Substitutions in a minibinder against a bacterial AdoMet activation domain-containing protein

The target was a bacterial AdoMet activation domain-containing protein.

Target sequence: MKIIKDLKLDLDKEEILRYQGYSRNKVKEPNQNILRITEEEINRGYSLFKPQGIYSLIRIKGSALEGRINLESGLIFRFAKSIIKQLKGASHLLVGVVTIGDLLEKKVSELFSQGEYPRALALDAVGTVAVEDFSRKVRKLARQEVIEQGFKTSRHFSPGYSGWEVSQQEIIFKSIPSDNIGVRLSKGFMMLPRKSLSWVIGVGKEIITFSGEDNNCNENCQSKCCSYRIFD

Starting binder sequence: MKVDRERLVEVVAEKAGVSEEEVREALLEGDPEKNLKKLVEFVGSVDPEVKTLEDVLKLVEESGGPDSPIIAVLRFFLRRFLERKRQ

Folding the sequences together gives this model.
Amino acid sequence: MKIIKDLKLDLDKEEILRYQGYSRNKVKEPNQNILRITEEEINRGYSLFKPQGIYSLIRIKGSALEGRINLESGLIFRFAKSIIKQLKGASHLLVGVVTIGDLLEKKVSELFSQGEYPRALALDAVGTVAVEDFSRKVRKLARQEVIEQGFKTSRHFSPGYSGWEVSQQEIIFKSIPSDNIGVRLSKGFMMLPRKSLSWVIGVGKEIITFSGEDNNCNENCQSKCCSYRIFD
Amino acid sequence: MKVDRERLVEVVAEKAGVSEEEVREALLEGDPEKNLKKLVEFVGSVDPEVKTLEDVLKLVEESGGPDSPIIAVLRFFLRRFLERKRQ
């Protein structure tokens, strides 16, 4: 088990604009006020981030059966078929949870309640890009640790993505003490703080190595199948 | 406002990729006049040409996909609004 608290975040302004709906393919460009507000909220965001991550390498017990992976702890993950195929040959799972804390999202709520909608939207987008960047950096550290031990790794998978049931968040939170970084799970399987991410990575000497970009949904999009949807 | 509220729910749900039940919960349950007024204010703060609920509906109907500004703004608003109601 490792806890990570101090990583420099690299905030991609184009991604922050994209999460505000200003895509490069796009129908509408941000005006100068939106660009100014976005820059101001990026700067504010740096004073609000409290990045913390936790991860553990957990041994798999036995062979997978019908999309199930039994952990040495006795816990059982149930994966979608597309995910279990990519975990073939795994001997361990890297299980992780990351957050940027709740200060940013509290400020977003304040801005929203005050009618400061462009600022609220921009700051929320800053938070999304920040937690994604932090998650990517924590996953990189975790992967490097096991690669140095002679293992290979899969891409990451998260409950609520790629057909994986969001209820499986519960197994992640039973597998590692995420309360040590201030992240808890609601009855609806929502992480609190909201700007938190969870993931699983397959680890093994014979696992099929993922060589592509390690992004959620592989195409870095907010689609109907993503767990970032606020509905269903 | 002359906008058919059921049409608004249907179009918003289709374009944002969310259930009609949750859109209805966000916009039509409780005080629909207050909820819809806040929606217009929110969209108008991002797109100054939006001043009425009919303007919102038109933008949503004409949106080209999930990356469009109106859809991103709509998802953010609906998420925030439902989270407050459910607390």
């Amino acid at each position: 088990m490792k806890i990570i608290k101090d990583l420099k975040l690299d905030l991609d302004k184009e991604e922050i604009l994209r999460y505000q709906g200003y895509s490069r393919n796009k129908v509408k460009e941000p005006n100068q006020n939106i660009l100014r507000i976005t820059e101001e909220e990026i700067n504010r965001g740096y004073s609000l981030f409290k990045p913390q991550g936790i991860y553990s390498l957990i041994r798999i017990k036995g062979s997978a059966l019908e999309g199930r992976i039994n952990l040495e702890s006795g816990l059982i993950f149930r994966f979608a078929k597309s995910i279990i195929k990519q975990l073939k040959g795994a001997s361990h799972l890297l299980v992780g949870v990351v957050t940027i804390g709740d200060l940013l999202e509290k400020k977003v709520s304040e801005l929203f309640s005050q009618g400061e909608y462009p600022r609220a939207l921009a700051l929320d987008a800053v938070g999304t890009v920040a937690v994604e960047d932090f998650s990517r950096k924590v996953r990189k550290l975790a992967r490097q640790e096991v690669i140095e031990q002679g293992f290979k790794t899969s891409r990451h998978f998260s409950p609520g993505y790629s057909g994986w049931e969001v209820s499986q968040q519960e197994i992640i939170f039973k597998s590692i003490p995420s309360d040590n970084i201030g992240v808890r799970l609601s009855k609806g399987f929502m992480m609190l703080p909201r700007k938190s991410l969870s993931w699983v990575i397959g680890v093994g000497k014979e696992i099929i190595t993922f060589s592509g970009e390690d992004n959620n949904c592989n195409e870095n999009c907010q689609s109907k199948c993503c767990s970032y949807r606020i509905f269903d | 406002m002359k906008v058919d509220r059921e049409r608004l729910v249907e179009v918003v749900a289709e374009k944002a990729g969310v259930s009609e039940e949750e859109v209805r919960e966000a916009l039509l349950e409780g005080d629909p006049e207050k909820n819809l007024k806040k929606l217009v204010e929110f969209v108008g703060s991002v797109d100054p040409e939006v001043k009425t609920l009919e303007d919102v509906l038109k933008l949503v109907e004409e949106s080209g996909g999930p990356d469009s500004p109106i859809i991103a703004v709509l998802r953010f608003f609906l998420r925030r609004f439902l989270e407050r109601k459910r607390q």

All structures and binding effects described here were predicted by computer, not measured at the bench.

Variant 1. R80->E replaced an arginine on binder helix 5 that hydrogen-bonded to target S109 and lay against F112. Set against the starting sequence, the variant was predicted to bind better. The glutamate kept both interactions, while a few contacts elsewhere disappeared, so the contacts alone did not explain the gain. This variant became the parent sequence.

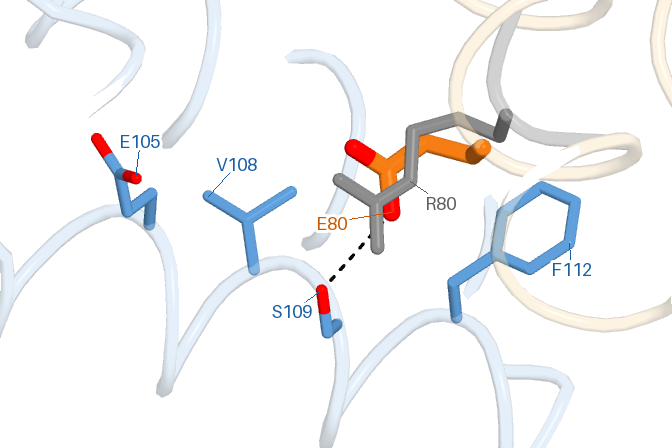
R80->E near target E105, V108, S109 and F112, with the old side chain gray, the new one orange and target residues blue. Throughout, dashed lines are the polar contacts of just the one model drawn; the text goes by what most predictions agree on, which may be fewer bonds.

Variant 2. D67->P/R79->F changed a loop aspartate whose backbone hydrogen-bonded to target R18, and a helix 5 arginine that formed a salt bridge with target D124 near R194 and K195. With these substitutions, the complex was expected to be less stable. No reliable binding orientation emerged. Losing the salt bridge or constraining the loop with proline could have been responsible, and neither substitution was kept.

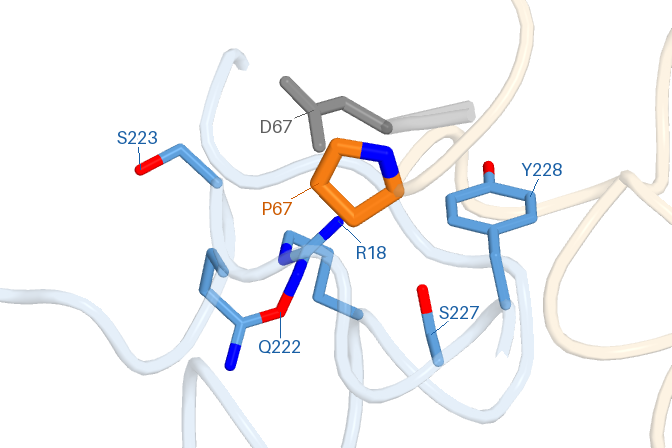
D67->P overlaid on the earlier design's pose, with target R18, Q222, S223, S227 and Y228.

Variant 3. P69->N/F81->M altered helix 5, where the proline touched target G21 and the phenylalanine only grazed F112. The change increased predicted affinity. Binder N69 hydrogen-bonded to the target's Q20 backbone and contacted G21 and Y22, while binder M81 settled against target F112. Removing the rigid proline or adding a flexible methionine may have improved the fit, but the credit could not be divided. Both entered the parent sequence.

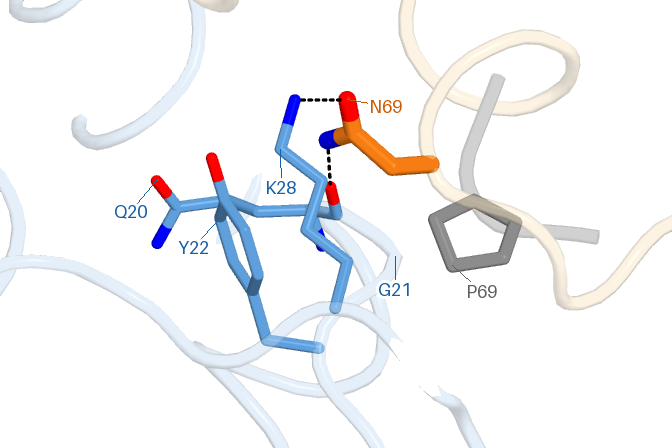
P69->N with the old binder overlaid on the new pose, beside target Q20, G21, Y22 and K28.

Variant 4. F76->R replaced a helix 5 ring nestled among target V108, F112, A120, L121 and D124. Carrying it, the binder formed a far weaker predicted interaction than the parent sequence and could not be placed with confidence. This largely hydrophobic pocket probably could not repay the cost of burying a charge, even with D124 nearby. The phenylalanine stayed.

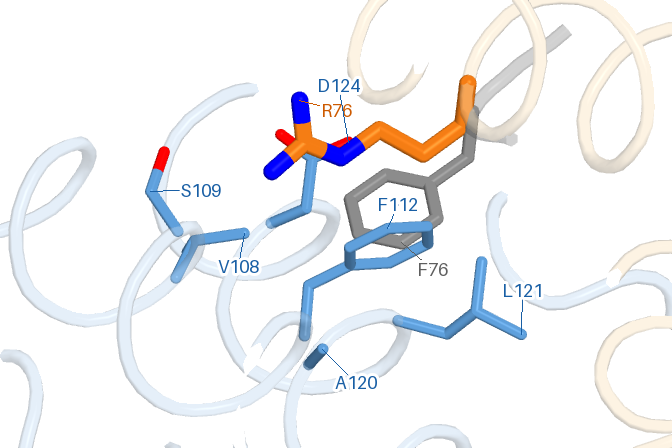
F76->R among target V108, S109, F112, A120, L121 and D124.

Variant 5. K34->E reversed a charge on helix 3, at a position with no lasting target contact. Compared with the parent sequence, its predicted binding was about the same. The glutamate also stayed clear of the target, which probably explained the tolerance, although a salt bridge between binder E80 and target R194 disappeared. The substitution was not carried forward.

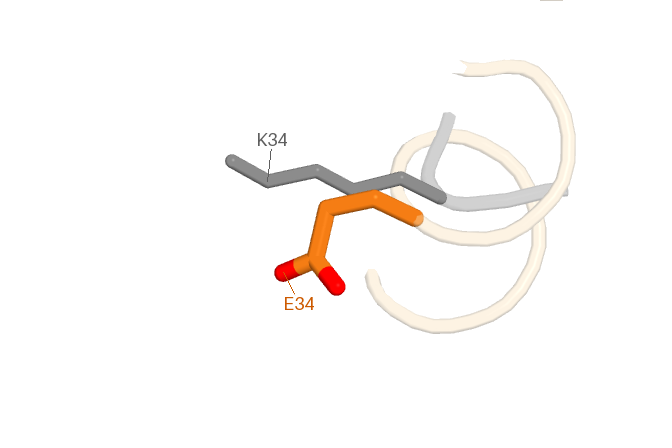
K34->E, with no target residue close enough to be drawn.

Variant 6. S45->E replaced a helix 3 serine resting against target Y117 and P118. Once the binder acquired it, the modelled complex was more stable. The glutamate touched only P118 and formed no salt bridge, and binder R75 lost its hydrogen bond to the target's Y228 backbone. The contacts offered no clear reason for the improvement, but E45 joined the parent sequence.

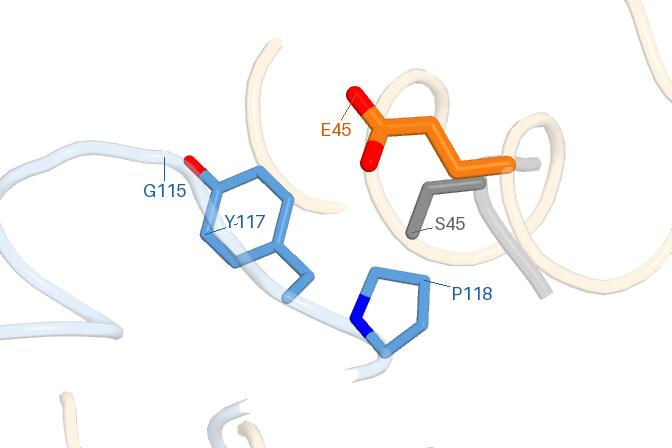
S45->E beside target G115, Y117 and P118.

Variant 7. E22->K/D47->A removed a helix 2 glutamate that lay against target F231 and a loop aspartate salt-bridged to target K28. The pair sharply decreased predicted affinity. The lysine only brushed target F231 and D232, the alanine made no stable contact, and binder R84 lost hydrogen bonds to target S109 and S113. Breaking the K28 salt bridge was a plausible cause, though it was not tested alone. Both substitutions were dropped.

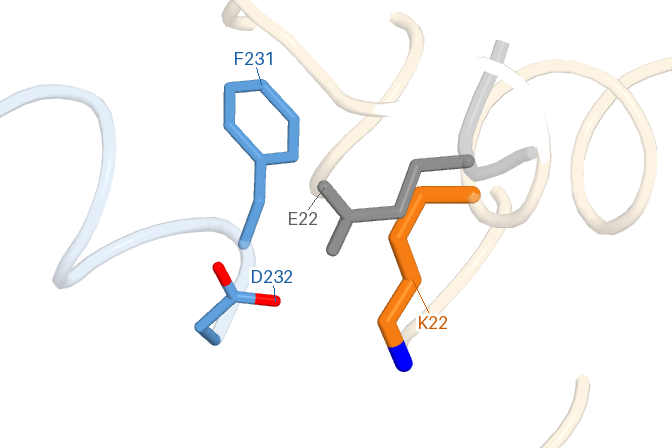
E22->K near target F231 and D232.

Variant 8. P66->W/A72->N changed a loop proline with no persistent target contact and a helix 5 alanine that sat against target Q20. With both, the binder's computed interaction was weaker than that of the parent sequence. The tryptophan reached target S223 and K224, and the asparagine hydrogen-bonded to Q222, but binder N69 lost its hydrogen bonds to target Q20, G21 and Y22. The larger side chains may have drawn this end of the helix away from its earlier partners. Neither was retained.

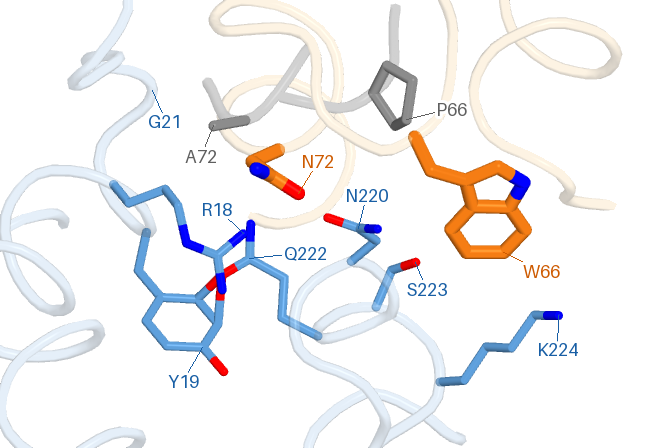
A72->N and P66->W with target R18, Y19, G21, N220, Q222, S223 and K224.

Variant 9. R79->Y replaced the helix 5 arginine that paired with target D124 and touched I230, close to the positive R194 and K195. Set against the parent sequence, the variant was predicted to bind far worse. The tyrosine scarcely reached target R194, the binder shifted, and its V18 and E22 came away from target F231. The salt bridge apparently mattered more than any repulsion from the neighboring positive charges, so R79 remained.

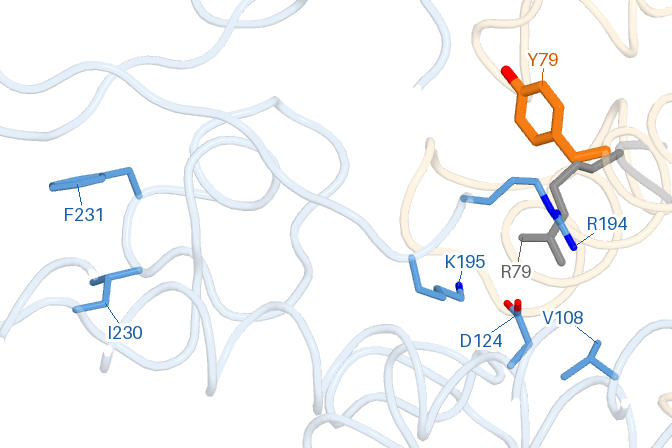
R79->Y among target V108, D124, R194, K195, I230 and F231.

Variant 10. F76->W enlarged the helix 5 ring held by target V108, F112, A120, L121 and D124. With tryptophan there, the complex was expected to be much less stable, and no dependable arrangement was found. Aromatic character was evidently not enough, perhaps because the pocket could not accommodate the bulkier indole. The parent sequence stood.

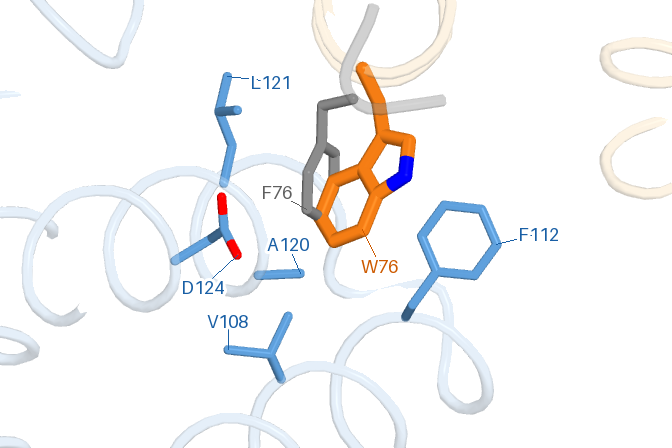
F76->W among target V108, F112, A120, L121 and D124.

Variant 11. K38->R/R75->Q changed a helix 3 lysine that grazed target Y117 and a helix 5 arginine in light contact with target Y228 and F231. The change greatly lowered computed affinity and left the binder's placement uncertain. Such marginal contacts did not account for so large a loss, and neither substitution could be singled out. Both were discarded.

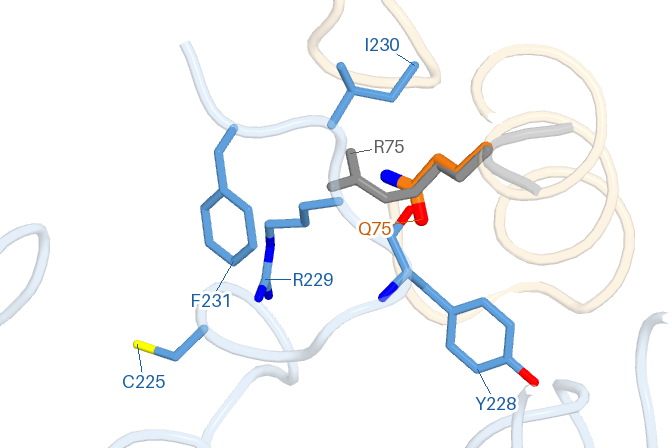
R75->Q near target C225, Y228, R229, I230 and F231.

Variant 12. L82->I/R84->E altered the far end of helix 5, where the leucine touched target F231 and the arginine lay on F112 while hydrogen-bonding to S109 and S113. Carrying the pair, the binder made a weaker predicted interaction than the parent sequence. The isoleucine lost hold of F231, and the glutamate only skimmed F112 and S113. Isoleucine's different branching and the loss of arginine's long, hydrogen-donating side chain may both have contributed. The parent sequence was unchanged.

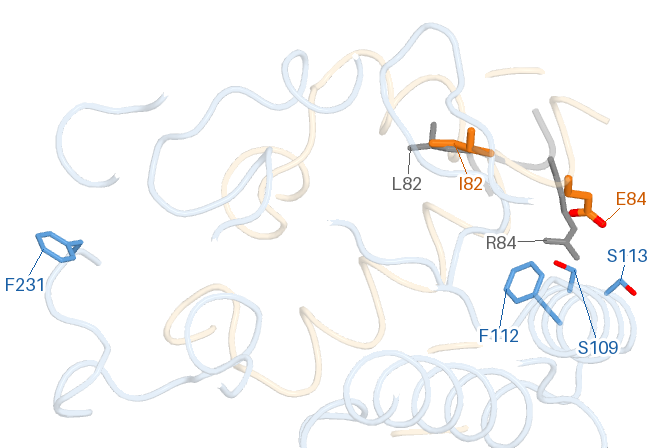
R84->E and L82->I with target S109, F112, S113 and F231.

Variant 13. F76->L/E80->D shortened two helix 5 residues, the phenylalanine in the pocket around target L121 and the glutamate against target F112. Relative to the parent sequence, modelled binding was far inferior, with no trustworthy bound structure. Leucine probably underfilled the pocket, in line with the other losses at position 76, although the aspartate could have shared the blame. Neither was adopted.

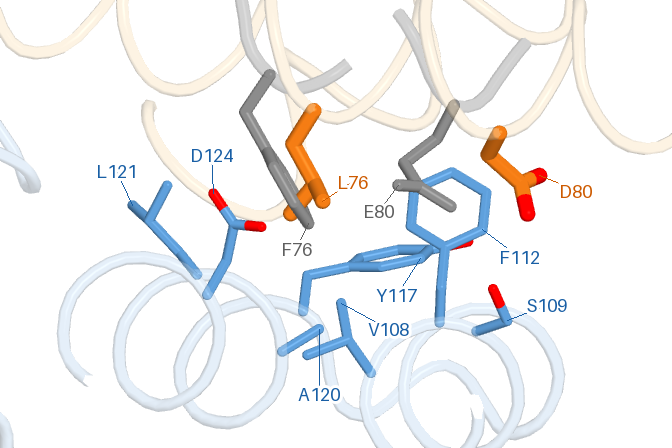
F76->L and E80->D with target V108, S109, F112, Y117, A120, L121 and D124.

Variant 14. F42->V/E45->A changed helix 3, where the phenylalanine contacted target F112, Y117 and L121 and the glutamate touched P118. With these substitutions, the complex was predicted to be more stable. The valine kept F112 and Y117, and the alanine met both Y117 and P118. Binder K38 and V46 gained contacts with target Y117 and P118, respectively, although binder M81 left target F112. The smaller side chains together may have let helix 3 sit closer, and both passed into the parent sequence.

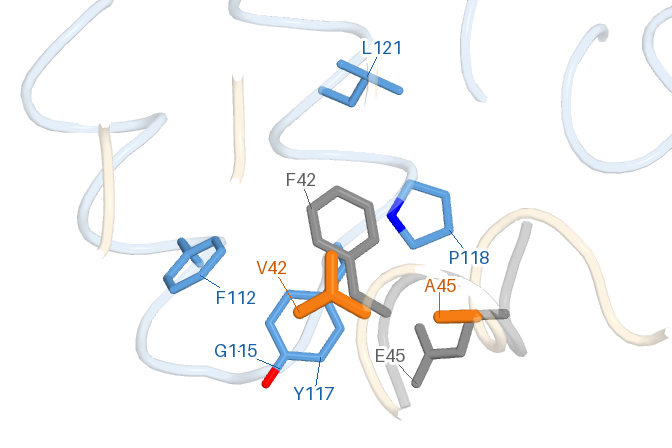
F42->V and E45->A beside target F112, G115, Y117, P118 and L121.

Variant 15. L74->W/R75->I replaced a helix 5 leucine without regular target contact and the adjacent arginine, which rested on target Y228. The pair strongly reduced predicted affinity. The isoleucine still touched Y228 and the tryptophan found no steady partner, while hydrogen bonds from binder N69 to target Y22 and from binder R84 to target S109 vanished. Tryptophan may have disturbed the binder's own packing, or R75 may have mattered more than its contacts suggested. Both substitutions were rejected.

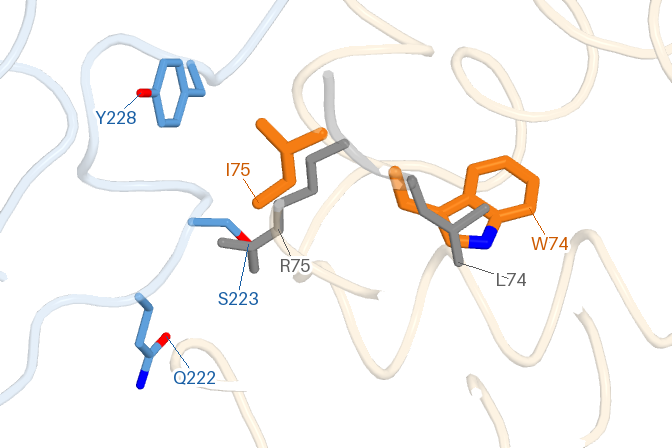
R75->I and L74->W near target Q222, S223 and Y228.

Variant 16. N69->L replaced the helix 5 asparagine that hydrogen-bonded to target Y22 and the backbones of Q20 and G21. Carrying leucine, the binder formed a predicted interaction that roughly matched that of the parent sequence. The backbone hydrogen bond to G21 survived, as did packing against target Y22 and K28. Binder D67 gained a salt bridge to target R18, and binder V18 reached target I230. The asparagine's side-chain hydrogen bonds thus seemed dispensable or compensated for, but N69 was kept.

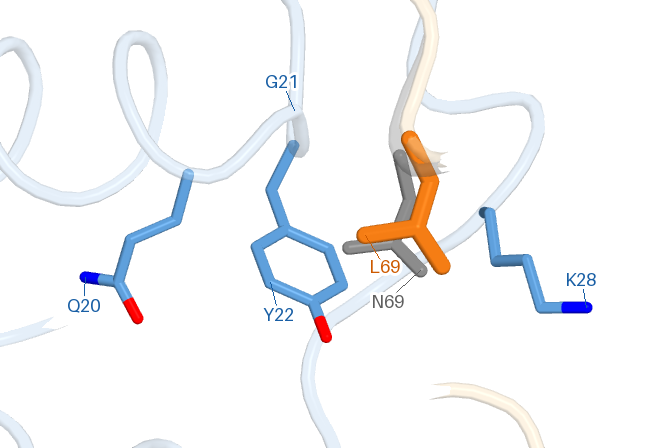
N69->L beside target Q20, G21, Y22 and K28.

The best design overall was variant 14, which carried F42->V/S45->A/P69->N/R80->E/F81->M relative to the start. It was predicted to bind far better than the starting sequence, with a confidently modelled interface.

Final binder sequence: MKVDRERLVEVVAEKAGVSEEEVREALLEGDPEKNLKKLVEVVGAVDPEVKTLEDVLKLVEESGGPDSNIIAVLRFFLREMLERKRQ

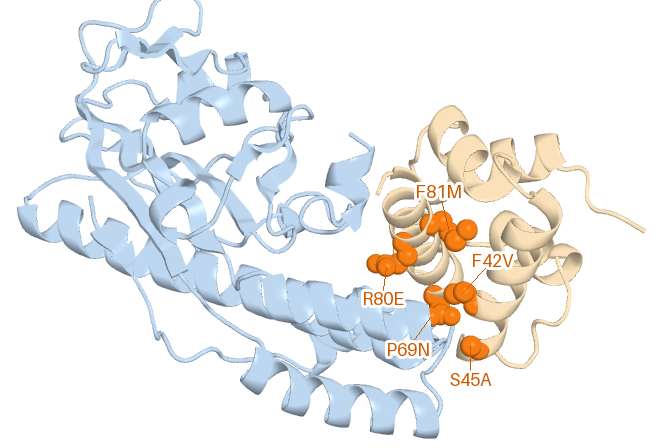
The whole final complex, with the target pale blue, the binder pale orange and side chains that differ from the start as orange spheres.

Against this target, the predictions favored an interface built on binder helix 5. The clearest preferences were phenylalanine at 76, filling the target's V108, F112, A120 and L121 pocket, and arginine at 79, pairing with target D124. Glutamate did better than arginine at 80, and position 69 accepted asparagine or leucine. On helix 3, the small nonpolar combination of V42 and A45 suited the target surface around Y117 and P118.

Paired substitutions gave less certain support for keeping binder D47 opposite target K28, a small residue at 72 against target Q20, arginine at 75 beside target Y228, leucine at 82 on target F231, and arginine at 84 reaching target S109 and S113. The predictions argued against resizing or charging position 76, putting an aromatic ring at 79, and adding bulk at 66 and 72 together, where new contacts came at the expense of existing ones.